# Mutating a minibinder against an archaeal VapC9 protein

A lone phenylalanine sits among the leucines, isoleucines and charged side chains of a largely helical site on the target, an archaeal VapC9 PIN-like domain-containing protein. A 65-residue minibinder is modelled against this surface.

Target sequence: MKTIILDTNFLIYCAKYKIDFFTEIDRICLFPYKIKILDTTIKELEKVKPKELGLIKKLIIRIEIIKAQESYVDTELIRLSKEGYIIATEDNLLKKQLKDGIITVRQMKYLELK

Starting binder sequence: QELTEEDERFLLNIYLRQYRRYRRRVRRRGRRALAEIRAAWFAFLARNPPRVSDEDLESFLDAVQ

Backbone model:
Amino acid sequence: MKTIILDTNFLIYCAKYKIDFFTEIDRICLFPYKIKILDTTIKELEKVKPKELGLIKKLIIRIEIIKAQESYVDTELIRLSKEGYIIATEDNLLKKQLKDGIITVRQMKYLELK
Amino acid sequence: QELTEEDERFLLNIYLRQYRRYRRRVRRRGRRALAEIRAAWFAFLARNPPRVSDEDLESFLDAVQ
Repeated sequence: MKTIILDTNFLIYCAKYKIDFFTEIDRICLFPYKIKILDTTIKELEKVKPKELGLIKKLIIRIEIIKAQESYVDTELIRLSKEGYIIATEDNLLKKQLKDGIITVRQMKYLELK
Repeated sequence: QELTEEDERFLLNIYLRQYRRYRRRVRRRGRRALAEIRAAWFAFLARNPPRVSDEDLESFLDAVQ
């Protein structure tokens, strides 16, 4: 069982470009998985207030929210990645700090697991 | 803010794809599981009514039967 954590910029990007990440994750993840979101990611979305916030809230209404141990989202995502979690992110700086288990958007359309 | 018509069509298509995927799995488990999933989808739609054309809504409702 793998846990996939969706980060803030991934959610904004998918909402902006109308990427059905549920379908794409199911296509690329050929193993049992669950999708989750950090409570600090929710707080960051509420603080940033992107144009897509309304759509994001509808997209994630059935996704489990879990409590982060670290107050900074990137620090927590790095910690979770080291524990074997898969991180879905569009942050290039964060991607460089993650070794493997990364889901990214390709060509504004598809997801890729690295 | 209010969702655009494009946003609502996107959400409706996501829900339809999720229902179709789950319906395929549920056929292996039986009709009781399908009825429970369909009930959950209708309850979700009642709480989050889409603002889409009548034709799109009818197509969606037909697909979830």

Every structure and every effect on binding described here comes from a computational prediction, not from an experiment. Each step mutates the parent, meaning the best binder so far.

## Step 1: L3R+L11K+I14L+R47F

Binder L3, in the opening loop, rests on target G54, L55 and K58. In helix 1, L11 meets target L55, K58 and L59, and I14 meets target D20 and F22. R47, in helix 2, has no steady partner.

The variant scores far below the parent and is dropped. It cannot be placed reliably on the target. Putting positive charges beside the target's leucines and K58 is a plausible cause, although no single mutation can be blamed.

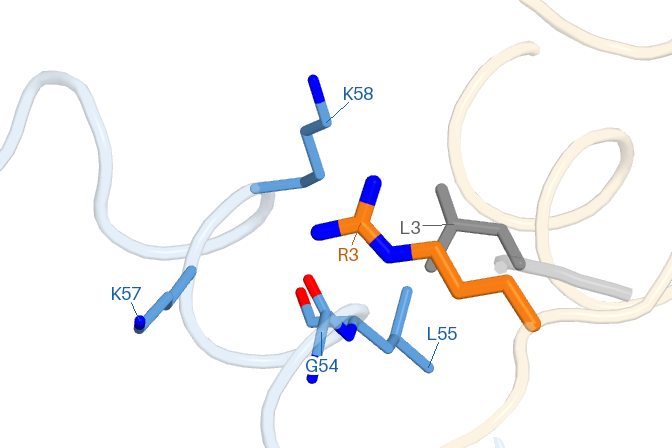
L3R laid onto the parent's pose near target G54, L55, K57 and K58, with the old side chain gray, the new one orange and target residues blue. Throughout, dashed lines are the polar contacts of just the one model drawn; the text counts only contacts that most of the models share.

## Step 2: F10W

F10, in binder helix 1, lies against target K18, I19, D20, L55 and L59. With tryptophan here, the modelled interaction gets stronger, and the variant becomes the parent.

W10 keeps these partners except D20 and hydrogen bonds to the backbone of target K18. Its larger ring and NH donor probably suit this partly polar patch. Elsewhere, binder E8 gains a salt bridge to target K58, binder Y15 a hydrogen bond to that lysine's backbone, and binder R21 a hydrogen bond to target T23. Binder E6 leaves target K18.

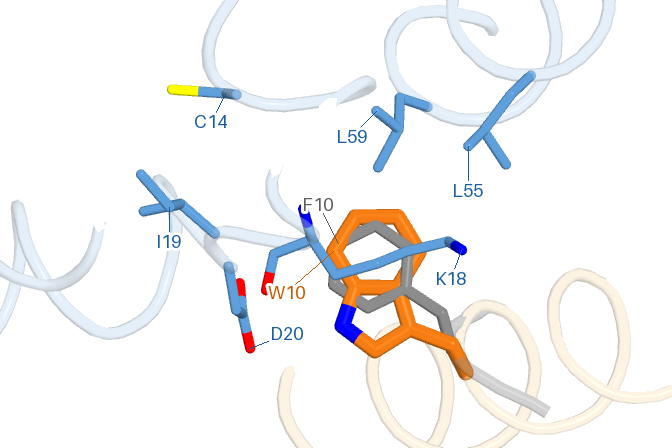
F10W among target C14, K18, I19, D20, L55 and L59.

## Step 3: R21K

Farther along helix 1, binder R21 hydrogen bonds to target T23 and leans on D26. The lysine variant scores about level with the parent, so arginine stays.

K21 only grazes target D26. The lost hydrogen bond apparently matters little, at least while the positive charge remains.

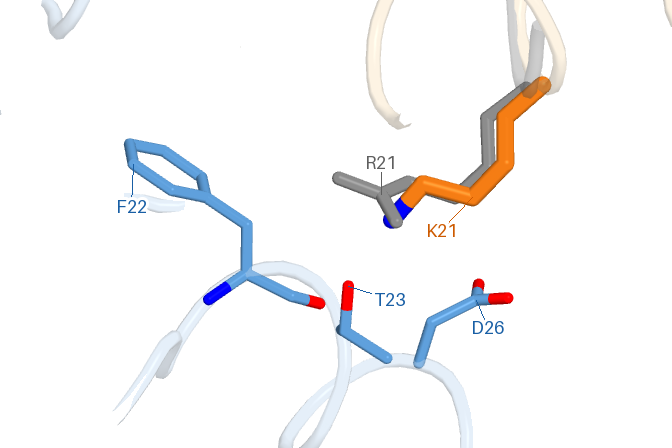
R21K beside target F22, T23 and D26.

## Step 4: L3V

This mutation shortens the binder's loop leucine, which covers target G54, L55 and K58. The calculation has no clear preference, and L3 is retained.

Valine still reaches target G54 and K58, though not L55. A smaller nonpolar side chain seems adequate here.

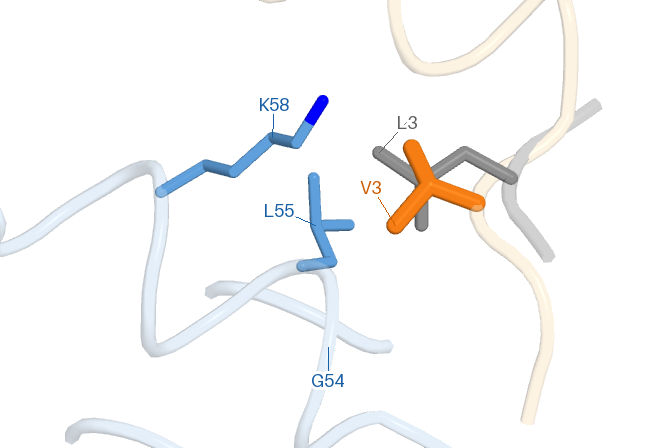
L3V beside target G54, L55 and K58.

## Step 5: W10E

Binder W10 nestles among target K18, I19, L55 and L59 and bonds to the K18 backbone. Glutamate in its place is expected to hurt severely, and the parent stands.

No dependable bound arrangement emerges. The likely reason is that a small, charged group cannot replace a broad ring and is costly to bury against leucines.

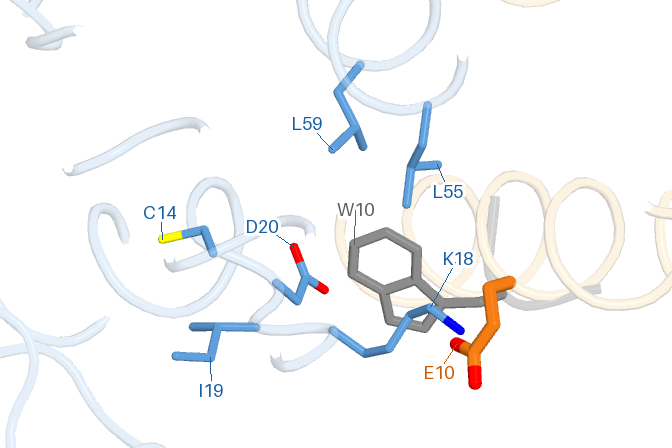
W10E with target C14, K18, I19, D20, L55 and L59.

## Step 6: Q1W+E8L+W41L+F44Q

Binder Q1 brushes target G54, and E8 in helix 1 pairs with target K58. In helix 2, W41 rests on target R62 and F44 on target I61.

The calculation strongly disfavors this set, which is discarded. The binder's placement becomes too uncertain to assign contacts. Losing the salt bridge along with the aromatic packing could explain the result, but the effects cannot be separated.

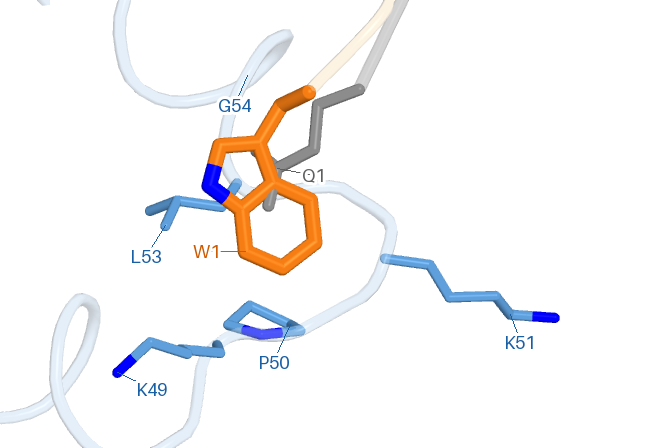
Q1W near target K49, P50, K51, L53 and G54.

## Step 7: Q1N+L11V+I14V+A40E

In the parent, Q1 skims target G54, L11 touches target L55, K58 and L59, and I14 touches target D20 and F22. A40, in helix 2, makes no lasting contact.

This combination scores above the parent and is carried forward. N1 hydrogen bonds to the backbone of target K51, and E40 forms a salt bridge with target R62. V11 keeps only target K58, V14 adds target L59, and binder W10 now touches target D20. Either the new polar links or a better fit of the smaller side chains may be responsible, so the credit belongs to the set.

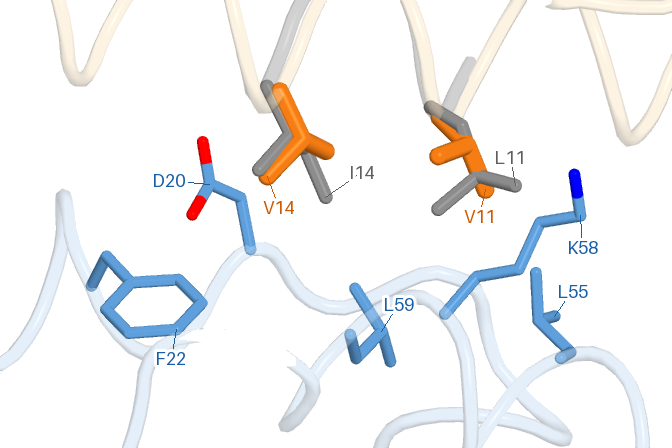
L11V+I14V against target D20, F22, L55, K58 and L59.

## Step 8: L3K

Binder L3 still lies across target G54, L55 and K58. When it becomes lysine, the modelled interaction gets weaker, so leucine is kept.

K3 has no stable contact, although binder E8 gains packing against target K58. Since valine is tolerated, the trouble is probably a positive charge on a nonpolar patch bordered by lysine.

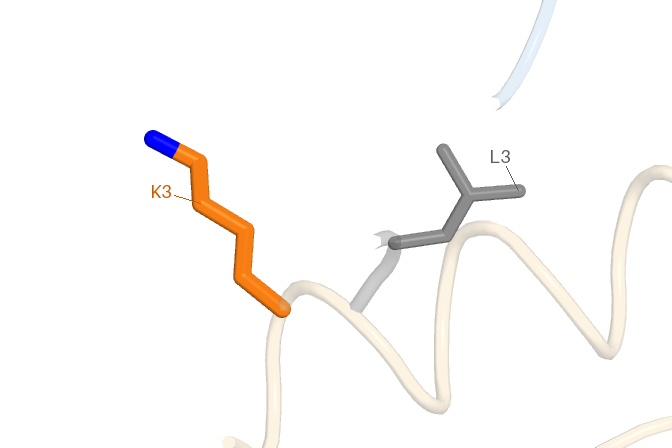
L3K, with the old binder laid onto the new pose and no target residue near enough to draw.

## Step 9: F44Y

F44, in binder helix 2, sits against target I61 and R62. Adding a hydroxyl to its ring is expected to hurt, and the mutation is not adopted.

Y44 holds target I61 but loses R62, while binder Y15 and I37 pick up target I61 and R62, respectively. The hydroxyl may be awkward to accommodate, shifting the local packing.

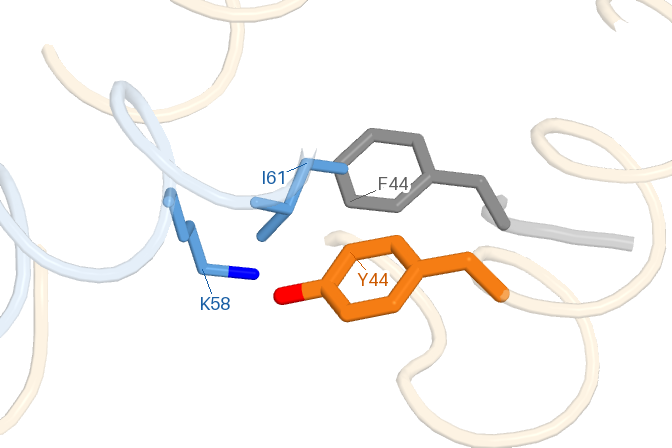
F44Y near target K58 and I61, with the old binder laid onto the new pose.

## Step 10: Q18R+R25A+R27A+S59R

In binder helix 1, Q18 touches target F22 and R25 forms a salt bridge with target D26. Neither binder R27 nor S59, in helix 3, has a steady partner.

Together the mutations score below the parent, which remains in place. R18 still touches target F22, but A25 loses the salt bridge, and A27 and R59 remain unengaged. The missing charge pair is the most visible suspect, though it is not tested alone.

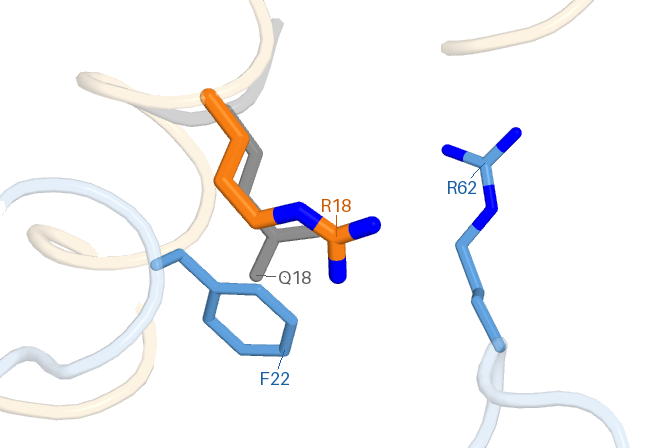
Q18R near target F22 and R62.

## Step 11: V11E

Binder V11 contacts target K58 from helix 1. Glutamate here is disfavored by the calculation, and valine stays.

E11 lies against target L55 and K58 without forming a salt bridge. Its charge presumably gives up some contact with water and receives little in return.

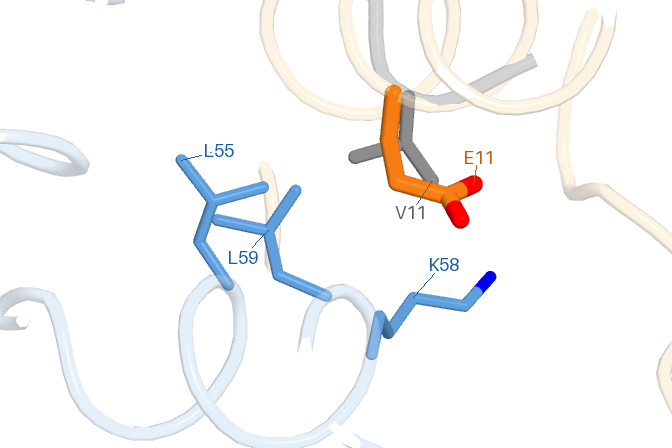
V11E beside target L55, K58 and L59.

## Step 12: D7E

Early in helix 1, binder D7 makes a salt bridge with target K18. Lengthening it to glutamate leaves the modelled interaction essentially unchanged, and the parent is kept.

E7 has only glancing contact with target K18 and L55, which suggests that this particular salt bridge contributes little.

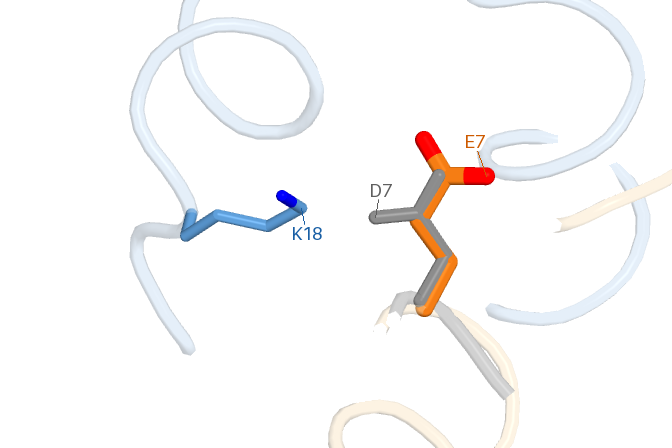
D7E beside target K18.

## Step 13: W10F+R25A+F44M+N48E

Binder W10 covers target K18, I19, D20, L55 and L59, while R25 pairs with target D26. F44 meets target I61 and R62, and the binder's loop residue N48 just reaches target I61.

The modelled interaction weakens, and none of these mutations is kept. F10 has the same partners as tryptophan, A25 loses its salt bridge, and M44 retains only target I61. E48 grazes target K58, and binder D7 gains packing on target K18. The result agrees with steps 2 and 10 but does not single out a cause.

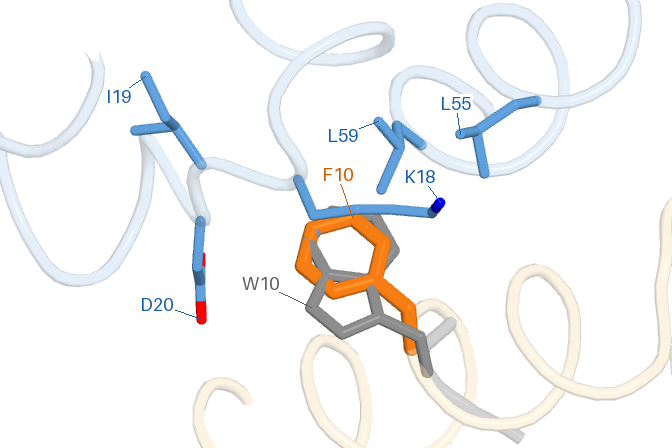
W10F among target K18, I19, D20, L55 and L59.

## Step 14: Y15M

From helix 1, binder Y15 hydrogen bonds to the backbone of target K58. The methionine variant scores below the parent and is set aside.

M15 makes no persistent contact, and binder F44 trades target R62 for K58. Methionine has no hydroxyl, so the lost hydrogen bond is a likely cause.

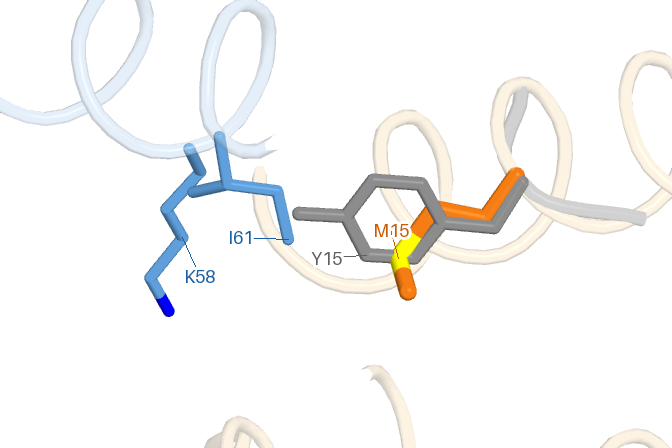
Y15M near target K58 and I61.

## Step 15: Y15L

Leucine now replaces the same binder tyrosine, the partner of the target K58 backbone. The calculation disfavors the change, leaving Y15 in place.

L15 also fails to engage the target. Nonpolar bulk alone seems insufficient, and the position probably needs tyrosine's reach, its hydroxyl or both.

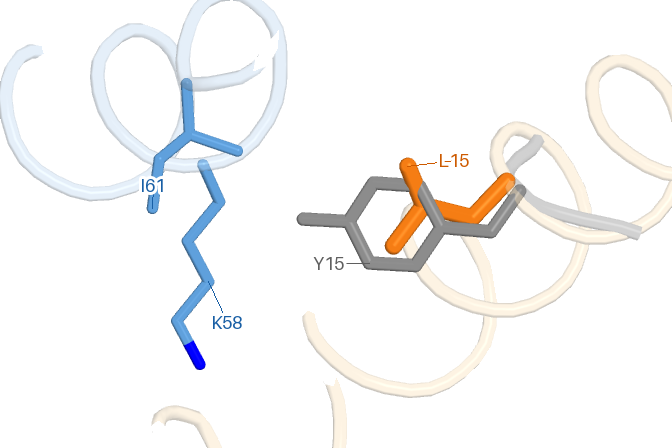
Y15L near target K58 and I61.

## Step 16: Y22E

Binder Y22, in helix 1, has no regular contact with the target. Changing it to glutamate is expected to help, and this variant becomes the parent.

E22 forms a salt bridge with target R62, and binder R25 gains a hydrogen bond to target Y33. The benefit probably comes from giving an unused position a charge that complements the nearby arginine.

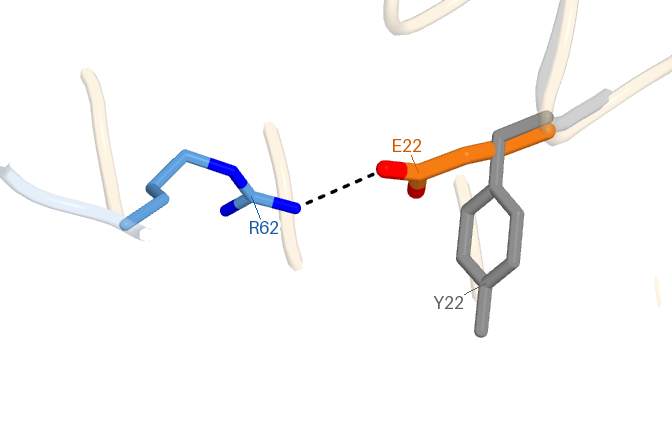
Y22E beside target R62.

## The resulting design: Q1N+F10W+L11V+I14V+Y22E+A40E

The best design combines steps 2, 7 and 16. It scores far above the starting binder, and its interface is predicted with confidence.

Final binder sequence: NELTEEDERWVLNVYLRQYRRERRRVRRRGRRALAEIRAEWFAFLARNPPRVSDEDLESFLDAVQ

Some earlier contacts do not persist in this model, including those of binder N1 and E40 and the hydrogen bond from W10 to the target backbone.

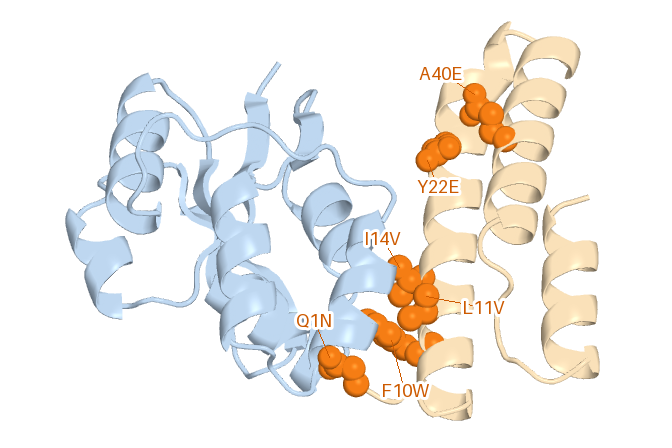
The final complex, with the target pale blue, the binder pale orange and side chains that differ from the start as orange spheres.

## What this target wants from a binder

The predictions favor an interface carried by binder helix 1. Tryptophan at position 10 covers the patch around target I19, L55 and L59, with nonpolar neighbors at 11 and 14, both valine in the best design. Tyrosine at 15 reaches the backbone of target K58. Leucine or valine suits binder position 3, while W41 and F44 add aromatic packing from helix 2 around target I61 and R62.

Around this core, the favored design has complementary charges: binder E22 faces target R62, E8 faces target K58, and R17 and R25 face target D20 and D26. Of these, only E22 is tested alone. Binder positions 7 and 21 tolerate swaps that preserve charge.

The calculations argue against lysine at binder position 3, glutamate at 10 or 11, methionine or leucine at 15, and tyrosine at 44. Charge is expected to help where it finds a partner at the rim, and to hurt where it displaces nonpolar packing.